Biochemist: The target is a DUF2505 domain-containing protein from Corynebacterium: MSASKTEQRDFAQPIDRVYEICCSEEFLLRSGGTSERPVTIVDSRYEHRDDGSVFSEATAEQVMQPPEDAGEDAKPKTLRMTQSSTVFPLENGSFRIESEASLPGNTGRMSITFRYSASSGGVEQGETNQVGEKPLGCHVEAKATAKSRIPVVGRKLEKSVVSSLGSSLDRTIERINNLATQTRGQ

The starting minibinder is: GVEKELKAFVKDFDKEKDKFEPDFVETIYDLIDSAKKFIKKGKYKEAALLLYLLEFLFYGKYFFFMNN

Co-folded model of the target and the binder:
Amino acid sequence: MSASKTEQRDFAQPIDRVYEICCSEEFLLRSGGTSERPVTIVDSRYEHRDDGSVFSEATAEQVMQPPEDAGEDAKPKTLRMTQSSTVFPLENGSFRIESEASLPGNTGRMSITFRYSASSGGVEQGETNQVGEKPLGCHVEAKATAKSRIPVVGRKLEKSVVSSLGSSLDRTIERINNLATQTRGQ
Amino acid sequence: GVEKELKAFVKDFDKEKDKFEPDFVETIYDLIDSAKKFIKKGKYKEAALLLYLLEFLFYGKYFFFMNN
């Protein structure tokens, strides 16, 4: 049994630009850590494949200190996760990214498929090029799937994994916009 | 022990829960309650595994969406 969730968004970036950003090493291999919760990438791969796809894989670690009152035998824990993504070639105004990772202890799997497409590009292109022209946009549909084999709590865990998809998609779009603006705003 | 670690996790999560979707927050509290029940029944191995998964869900969110 598995859980899934689908989210959709529109944002104001041309599909060619989105594809370029999503293929970049900067986008694919960025750590999501903060100064309070630093995340270290301890291993990574980035490959342009012969079929035109781009593959990335990263192993990231975060060390968690034991509570101060846990006693002298308490040891730091390391959260470790390996995530891979494959960016498939842009064709006919659309492309997809397939990302996956294992749940800790091989207790299950997570995956997300992102499908980016020019948002009604033909319809949007049919409007005007003048003042008030709508910019070319992008539509993204993301579907997250989680499957756990843990007895009793597996369904709750699966729901927890997919329940964050919306906010994660919003953060992904924000990152894409920042990278697109960063290059333009030079 | 696992009980002290769970209490520390709950303190950390409570400080940041407003940064997450309400449905996610609800599912995290449901899992926390399950871990507390395991501890009350003396099922410490099960509680420890669930705590590790909770830590993954909360902190691993930064990993899973490294593109953010």
């Amino acid at each position: 049994m598995s859980a899934s969730k689908t989210e959709q968004r529109d944002f104001a970036q041309p599909i060619d630009r989105v594809y370029e950003i999503c293929c970049s090493e900067e986008f694919l291999l960025r750590s999501g850590g903060t100064s309070e919760r630093p995340v270290t990438i301890v291993d990574s791969r980035y490959e342009h494949r012969d079929d035109g796809s781009v593959f990335s894989e990263a192993t990231a670690e975060q060390v968690m200190q034991p509570p101060e009152d846990a006693g002298e035998d308490a040891k730091p824990k390391t959260l470790r996760m390996t995530q891979s993504s494959t960016v498939f070639p842009l064709e006919n105004g659309s492309f997809r990214i397939e990302s996956e990772a294992s749940l800790p202890g091989n207790t299950g799997r997570m995956s997300i498929t992102f499908r980016y497409s020019a948002s009604s590009g033909g319809v949007e292109q049919g409007e005007t090029n003048q003042v008030g022209e709508k910019p070319l946009g992008c539509h993204v549909e993301a579907k997250a799937t989680a499957k756990s084999r843990i007895p009793v709590v597996g369904r709750k865990l699966e729901k927890s994994v997919v329940s964050s998809l919306g906010s994660s998609l919003d953060r992904t779009i924000e990152r894409i916009n920042n990278l697109a603006t960063q290059t333009r705003g030079q | 022990g696992v009980e002290k670690e769970l209490k520390a996790f709950v303190k950390d999560f409570d400080k940041e829960k407003d940064k997450f979707e309400p449905d996610f927050v609800e599912t995290i509290y449901d899992l926390i309650d399950s871990a507390k029940k395991f501890i009350k029944k003396g099922k410490y191995k099960e509680a420890a595994l669930l705590l590790y998964l909770l830590e993954f869900l909360f902190y691993g969110k930064y990993f899973f969406f490294m593109n953010n």

Structural biologist: Every structure here, and every gain, loss or lack of change, is a computational estimate rather than a measurement.

Biochemist: What does F56R/N67H do?

Structural biologist: It ranks far worse than the starting design, which remains our reference. Binder Phe56, in helix 3, rests against the target's Met81, Leu103, Pro104 and Met110, while binder Asn67, in helix 4, meets target Phe27. The variant cannot be placed reliably. A charged arginine probably suits that hydrophobic patch poorly, but the two substitutions cannot be separated.

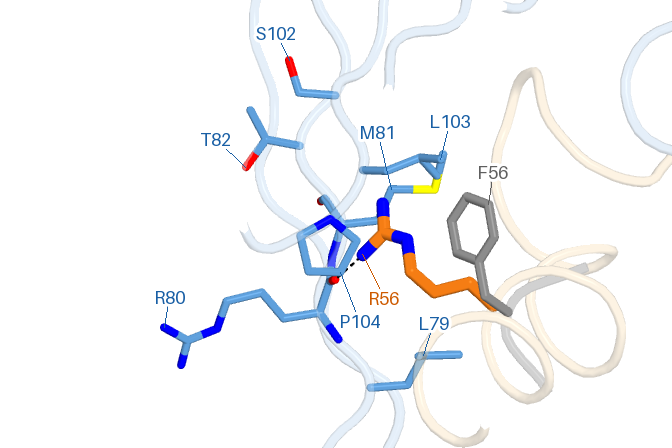
F56R near target Met81, Leu103 and Pro104, with the old side chain gray, the new one orange and target residues blue. Here and below, any dashes link polar atoms that lie close in one sampled model; the text counts only contacts that most of the models share.

Biochemist: How about F58H/F63H?

Structural biologist: Predicted binding is improved, and this becomes the reference. Binder Phe58 only grazes target Arg37, and His58 makes no lasting contact. Binder Phe63 lies against target strand residues including Ala60, Leu79 and Met81, whereas His63 just brushes Gln83, Ser164 and Ser168. The binder's first helix gains contacts around target Asp69 and Gly71, but others are lost, so the contacts don't readily explain the gain.

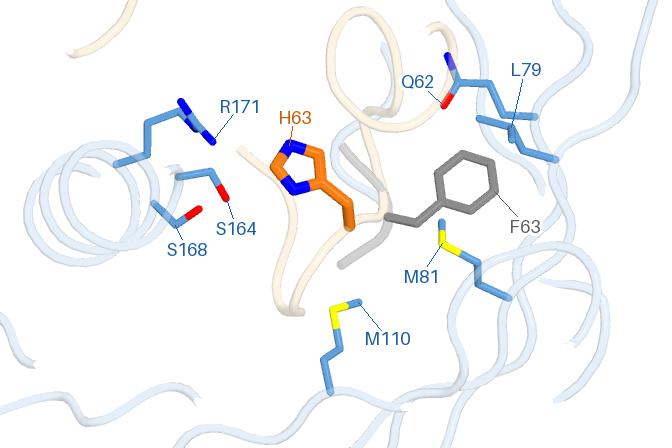
F63H, with target Gln62, Leu79, Met81, Ser164 and Ser168.

Biochemist: And E55D, which keeps the charge?

Structural biologist: Predicted binding is much weaker. Glu55, in the binder's third helix, lies along target Met64 and Lys77 and forms a salt bridge with that lysine. With aspartate, no dependable binding mode emerges. Being one methylene shorter, it may be unable to supply the same reach and packing. Glu55 stays.

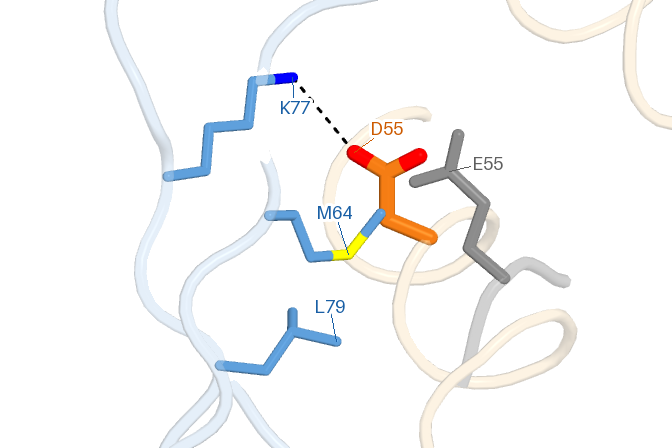
E55D beside target Met64, Lys77 and Leu79.

Biochemist: What happens with E5I/Y52L?

Structural biologist: The pair is computed to be strongly unfavorable. Binder Glu5 forms a salt bridge with target Lys77, which Ile5 merely skims. Binder Tyr52 hydrogen-bonds to the backbone of target Thr78 and touches Leu79 and Pro104; Leu52 keeps only Leu79. Losing the broad aromatic ring may matter, though this variant doesn't isolate it.

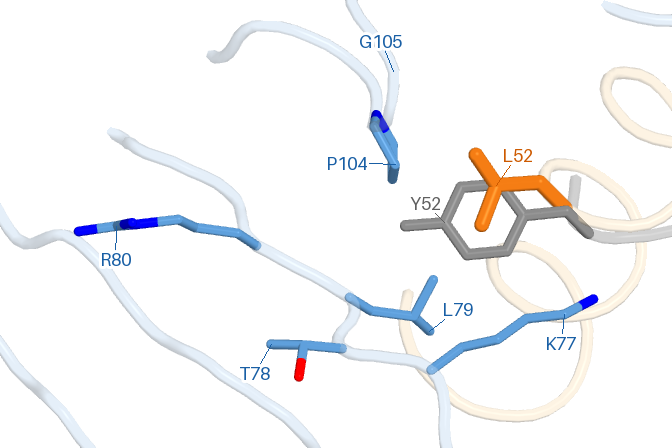
Y52L among target Thr78, Leu79 and Pro104.

Biochemist: What about E5H alone?

Structural biologist: Predicted binding is essentially unchanged, so the reference keeps Glu5. Binder His5 settles against target Ala70, giving up Ala74 and the Lys77 salt bridge. That bridge therefore looks dispensable, which suggests the previous loss comes from Y52L or from something particular to isoleucine.

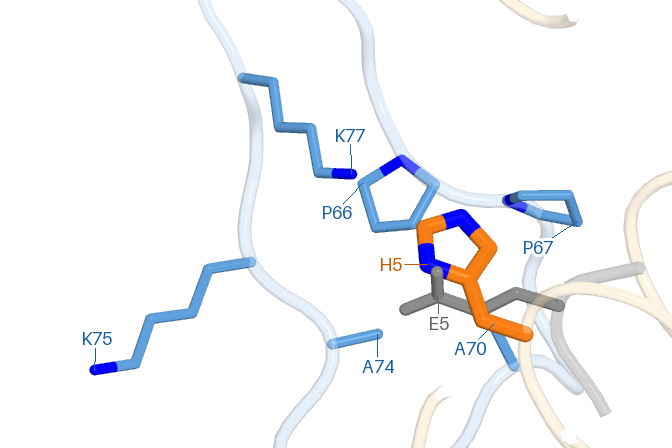
E5H near target Ala70, Ala74 and Lys77.

Biochemist: How does D12L/E21K fare?

Structural biologist: It ranks far below the reference. Binder Asp12 hardly reaches target Pro67, but Glu21, in a binder loop, pairs with target Lys5 and hydrogen-bonds to the Ser167 backbone, although it also sits near Glu7. The variant has no trustworthy placement. Reversing the charge beside target Lys5 is a plausible cause, but D12L may contribute.

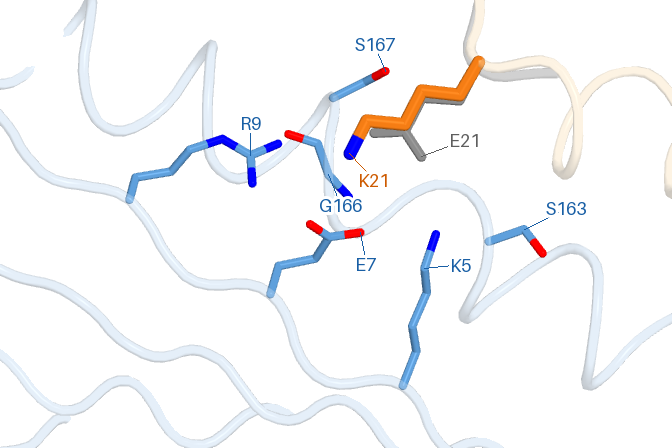
E21K, with the variant laid onto the earlier design's pose, near target Lys5, Glu7 and Ser167.

Biochemist: And T27L/I28Q, in helix 2?

Structural biologist: This variant is predicted to bind more weakly. Binder Thr27 touches target Lys159 and hydrogen-bonds to Ser160; Leu27 has no hydroxyl and meets Lys156 and Leu157 instead. Binder Ile28 has only a glancing contact, and Gln28 no steady one. New salt bridges form to target Lys156, while binder Glu21 loses its bridge to target Lys5. A small polar residue may fit position 27 better, though I28Q could also disturb the binder's own packing.

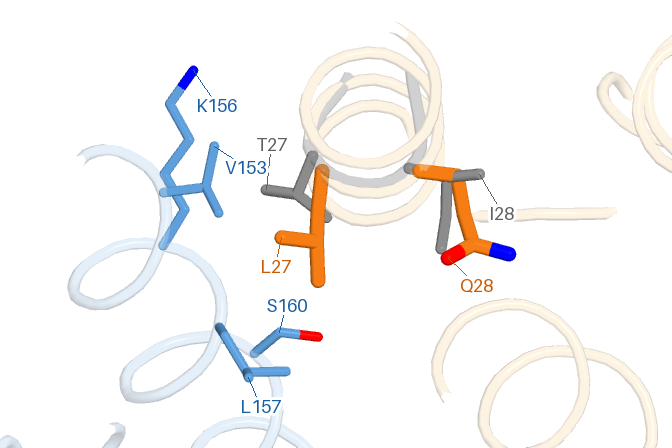
T27L/I28Q, with the old binder laid onto the new pose, beside target Lys156, Leu157 and Ser160.

Biochemist: What comes of I28L/L51E?

Structural biologist: Predicted binding is sharply reduced. Binder residue 28 grazes target Ser160 either way. Binder Glu51 gains a salt bridge to target Lys77, which Leu51 scarcely reaches, but packing elsewhere with target Ala74, Met81 and Thr107 is lost. The local contacts don't explain the drop, and an added salt bridge is evidently no guarantee of improvement.

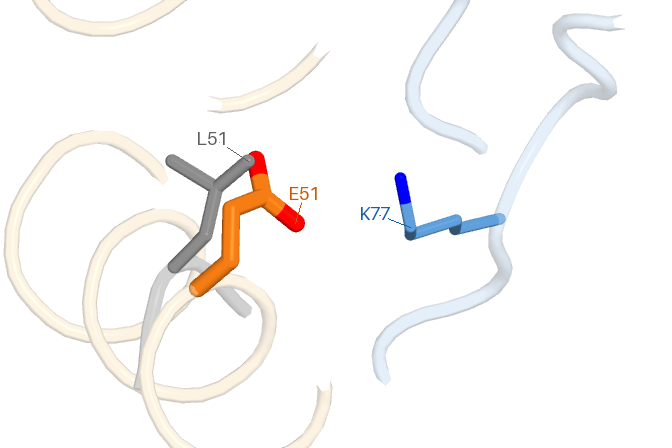
L51E next to target Lys77.

Biochemist: What is the result for D23N/L31G?

Structural biologist: It ranks much worse. Binder Asp23 forms a salt bridge with target Lys5, and binder Leu31 leans on target Lys156 and Leu157. Neither replacement holds a contact, and the binder shifts on the target. Lost charge, lost packing and glycine's tendency to destabilize a helix could all play a part.

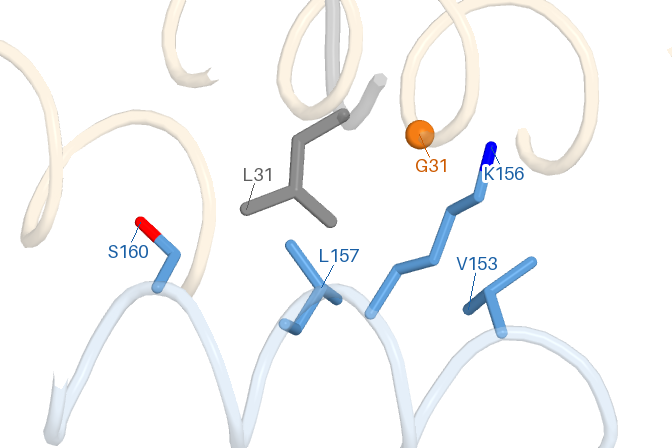
L31G facing target Val153, Lys156 and Leu157.

Biochemist: And for L50M/M66R?

Structural biologist: Predicted binding is far weaker. Binder residue 50 moves from target Val153 to Ile150. Binder Met66 lightly touches target Gln83, whereas Arg66 lies against Gly32 and close to the target's Arg30. Repulsion between the arginines may hurt, but the binder's Glu21 bridge and Phe24 packing also disappear, so the cause is uncertain.

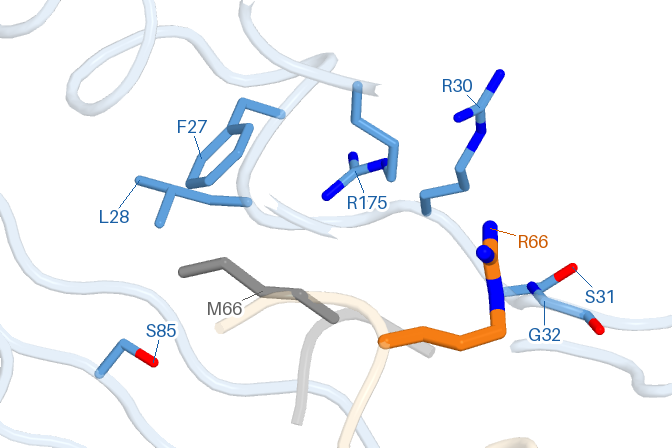
M66R near target Arg30, Ser31 and Gly32.

Biochemist: F56M keeps that position hydrophobic. How does it compare?

Structural biologist: It is computed to be highly unfavorable. In the reference, still the F58H/F63H design, binder Phe56 nestles among target Leu79, Met81, Leu103 and Pro104. With methionine, the binder finds no convincing position. Since this substitution comes alone, hydrophobicity seems insufficient: the patch probably needs the flat, rigid ring.

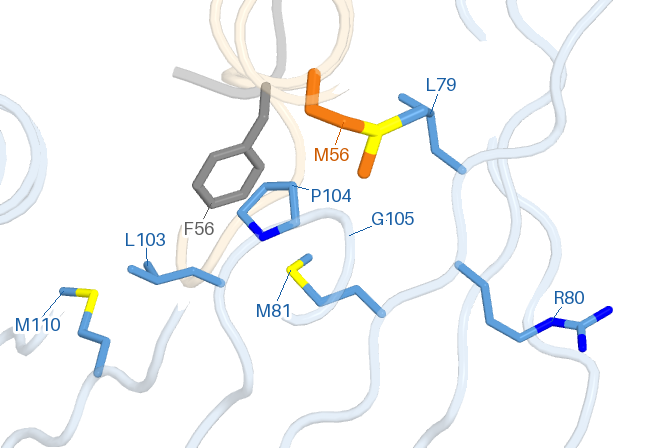
F56M amid target Leu79, Met81, Leu103 and Pro104.

Biochemist: What does D23E/K61S do?

Structural biologist: It is predicted to bind more tightly, and both substitutions join the reference. Binder Glu23 keeps the salt bridge to target Lys5 and adds packing against Ser163. Binder Ser61 retains a backbone hydrogen bond to target Gln62 without the lysine's packing. Elsewhere, binder Tyr62 gains hydrogen bonds to the target backbone at Ser160 and Val161, while binder Phe24 loses contact with that helix. Either substitution could be responsible.

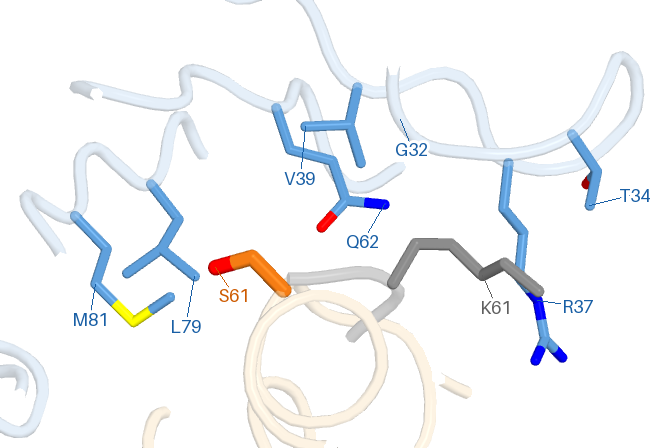
K61S with target Arg37, Val39 and Gln62.

Biochemist: And E21D on that background?

Structural biologist: Predicted binding is stronger, making this the new reference. Binder Asp21 keeps a hydrogen bond to target Ser167, but gives up glutamate's bond to that residue's backbone and its salt bridge to Lys5. The contacts alone don't account for the gain. Perhaps the shorter side chain suits the loop when binder Glu23 already pairs with target Lys5.

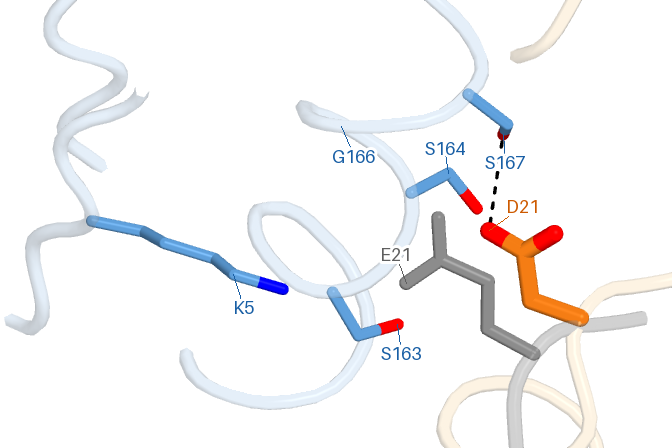
E21D beside target Lys5 and Ser167.

Biochemist: Y52F/Y62F removes two hydroxyls. What follows?

Structural biologist: The variant ranks worse. Binder Phe52 still meets target Leu79 and Pro104, and adds Met64 and Lys77. Binder Tyr62 hydrogen-bonds to target Ser164 and the backbone of Ser160 and Val161, whereas Phe62 has no persistent contact. That points to the Tyr62 hydroxyl, although the paired change leaves it unproven. Both tyrosines stay.

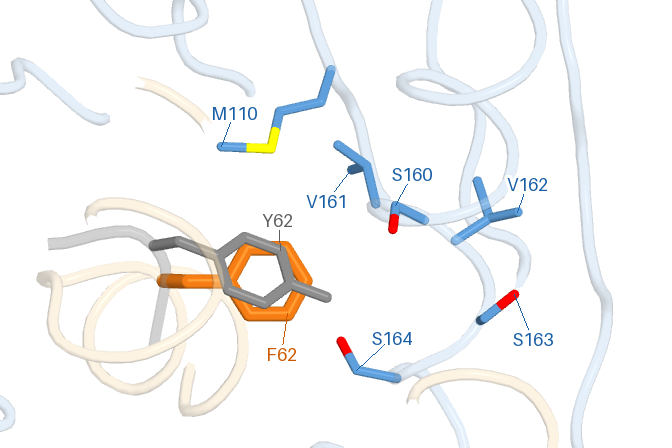
Y62F near target Ser160, Val161 and Ser164.

Biochemist: What about E23N?

Structural biologist: Predicted binding is greatly reduced. Binder Asn23 loses both the salt bridge to target Lys5 and the contact with Ser163. The hydrogen bonds from binder Asp21 to target Ser167 and from binder Thr27 to target Ser160 go too. Both acids at position 23 engage the lysine, while asparagine does so in neither variant, so the charge probably anchors this region.

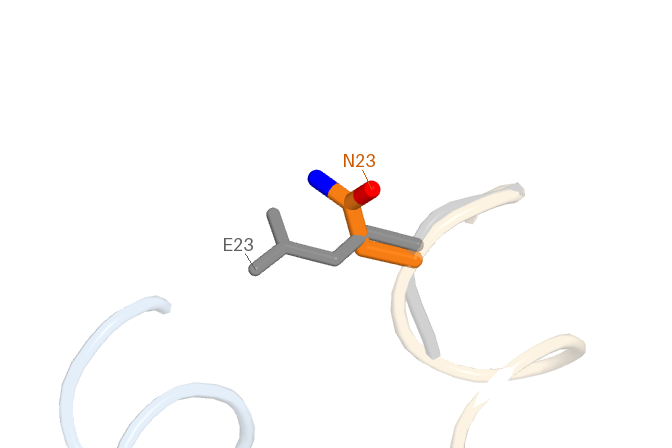
E23N, with the old binder laid onto the new pose and no target residue close enough to draw.

Biochemist: And M66F?

Structural biologist: It ranks about the same, and the reference keeps methionine. Binder Met66 now sits against target Ile112, Leu165 and Ser168, with a backbone hydrogen bond to Ser168. Phe66 preserves these, except that it trades Leu165 for Val161. The site appears to accept either hydrophobic shape.

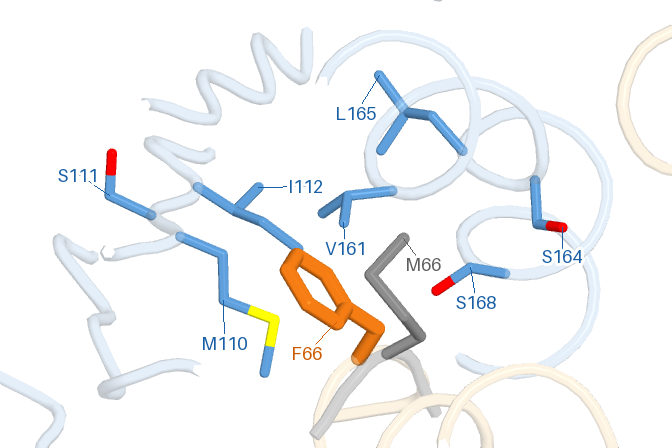
M66F among target Ile112, Val161, Leu165 and Ser168.

Biochemist: Which design is best overall?

Structural biologist: The one carrying E21D/D23E/F58H/K61S/F63H, which ranks far better than the start and has a confidently predicted interface. Its sequence is: GVEKELKAFVKDFDKEKDKFDPEFVETIYDLIDSAKKFIKKGKYKEAALLLYLLEFLHYGSYHFFMNN

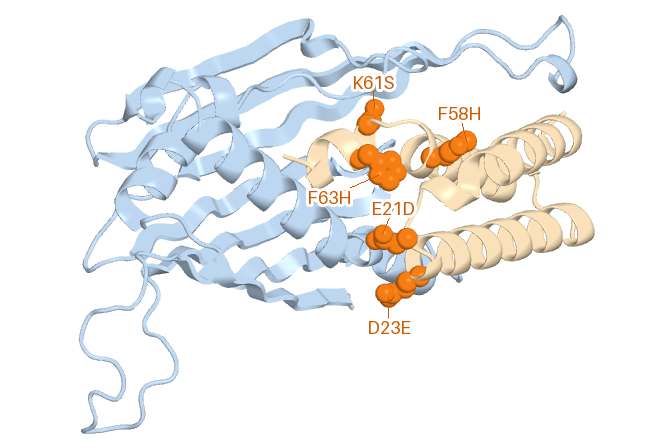
The final complex, with the target pale blue, the binder pale orange and side chains that differ from the start as orange spheres.

Biochemist: So what does this target want from a binder?

Structural biologist: The predictions favor a hydrophobic center with well-placed acids around it. Single substitutions give the clearest evidence: the binder does best with an aromatic ring at 56 against target Met81, Leu103 and Pro104, a full-length glutamate at 55 for target Lys77, an acid at 23 for target Lys5 and, alongside Glu23, aspartate at 21 by target Ser167.

Paired substitutions suggest, less firmly, keeping binder Thr27, Leu31 and Tyr62 along the target helix spanning Lys156 to Ser164, and an aromatic residue at 52. Binder Phe64 and Phe65 also pack against the target's strands in the final model, though neither is varied. Binder position 5 tolerates histidine, and 66 takes methionine or phenylalanine.

The predictions argue against shortening binder Glu55, removing the ring at 56 or neutralizing 23, and more tentatively against positive charge at 21 or 66, glutamate at 51 and glycine at 31.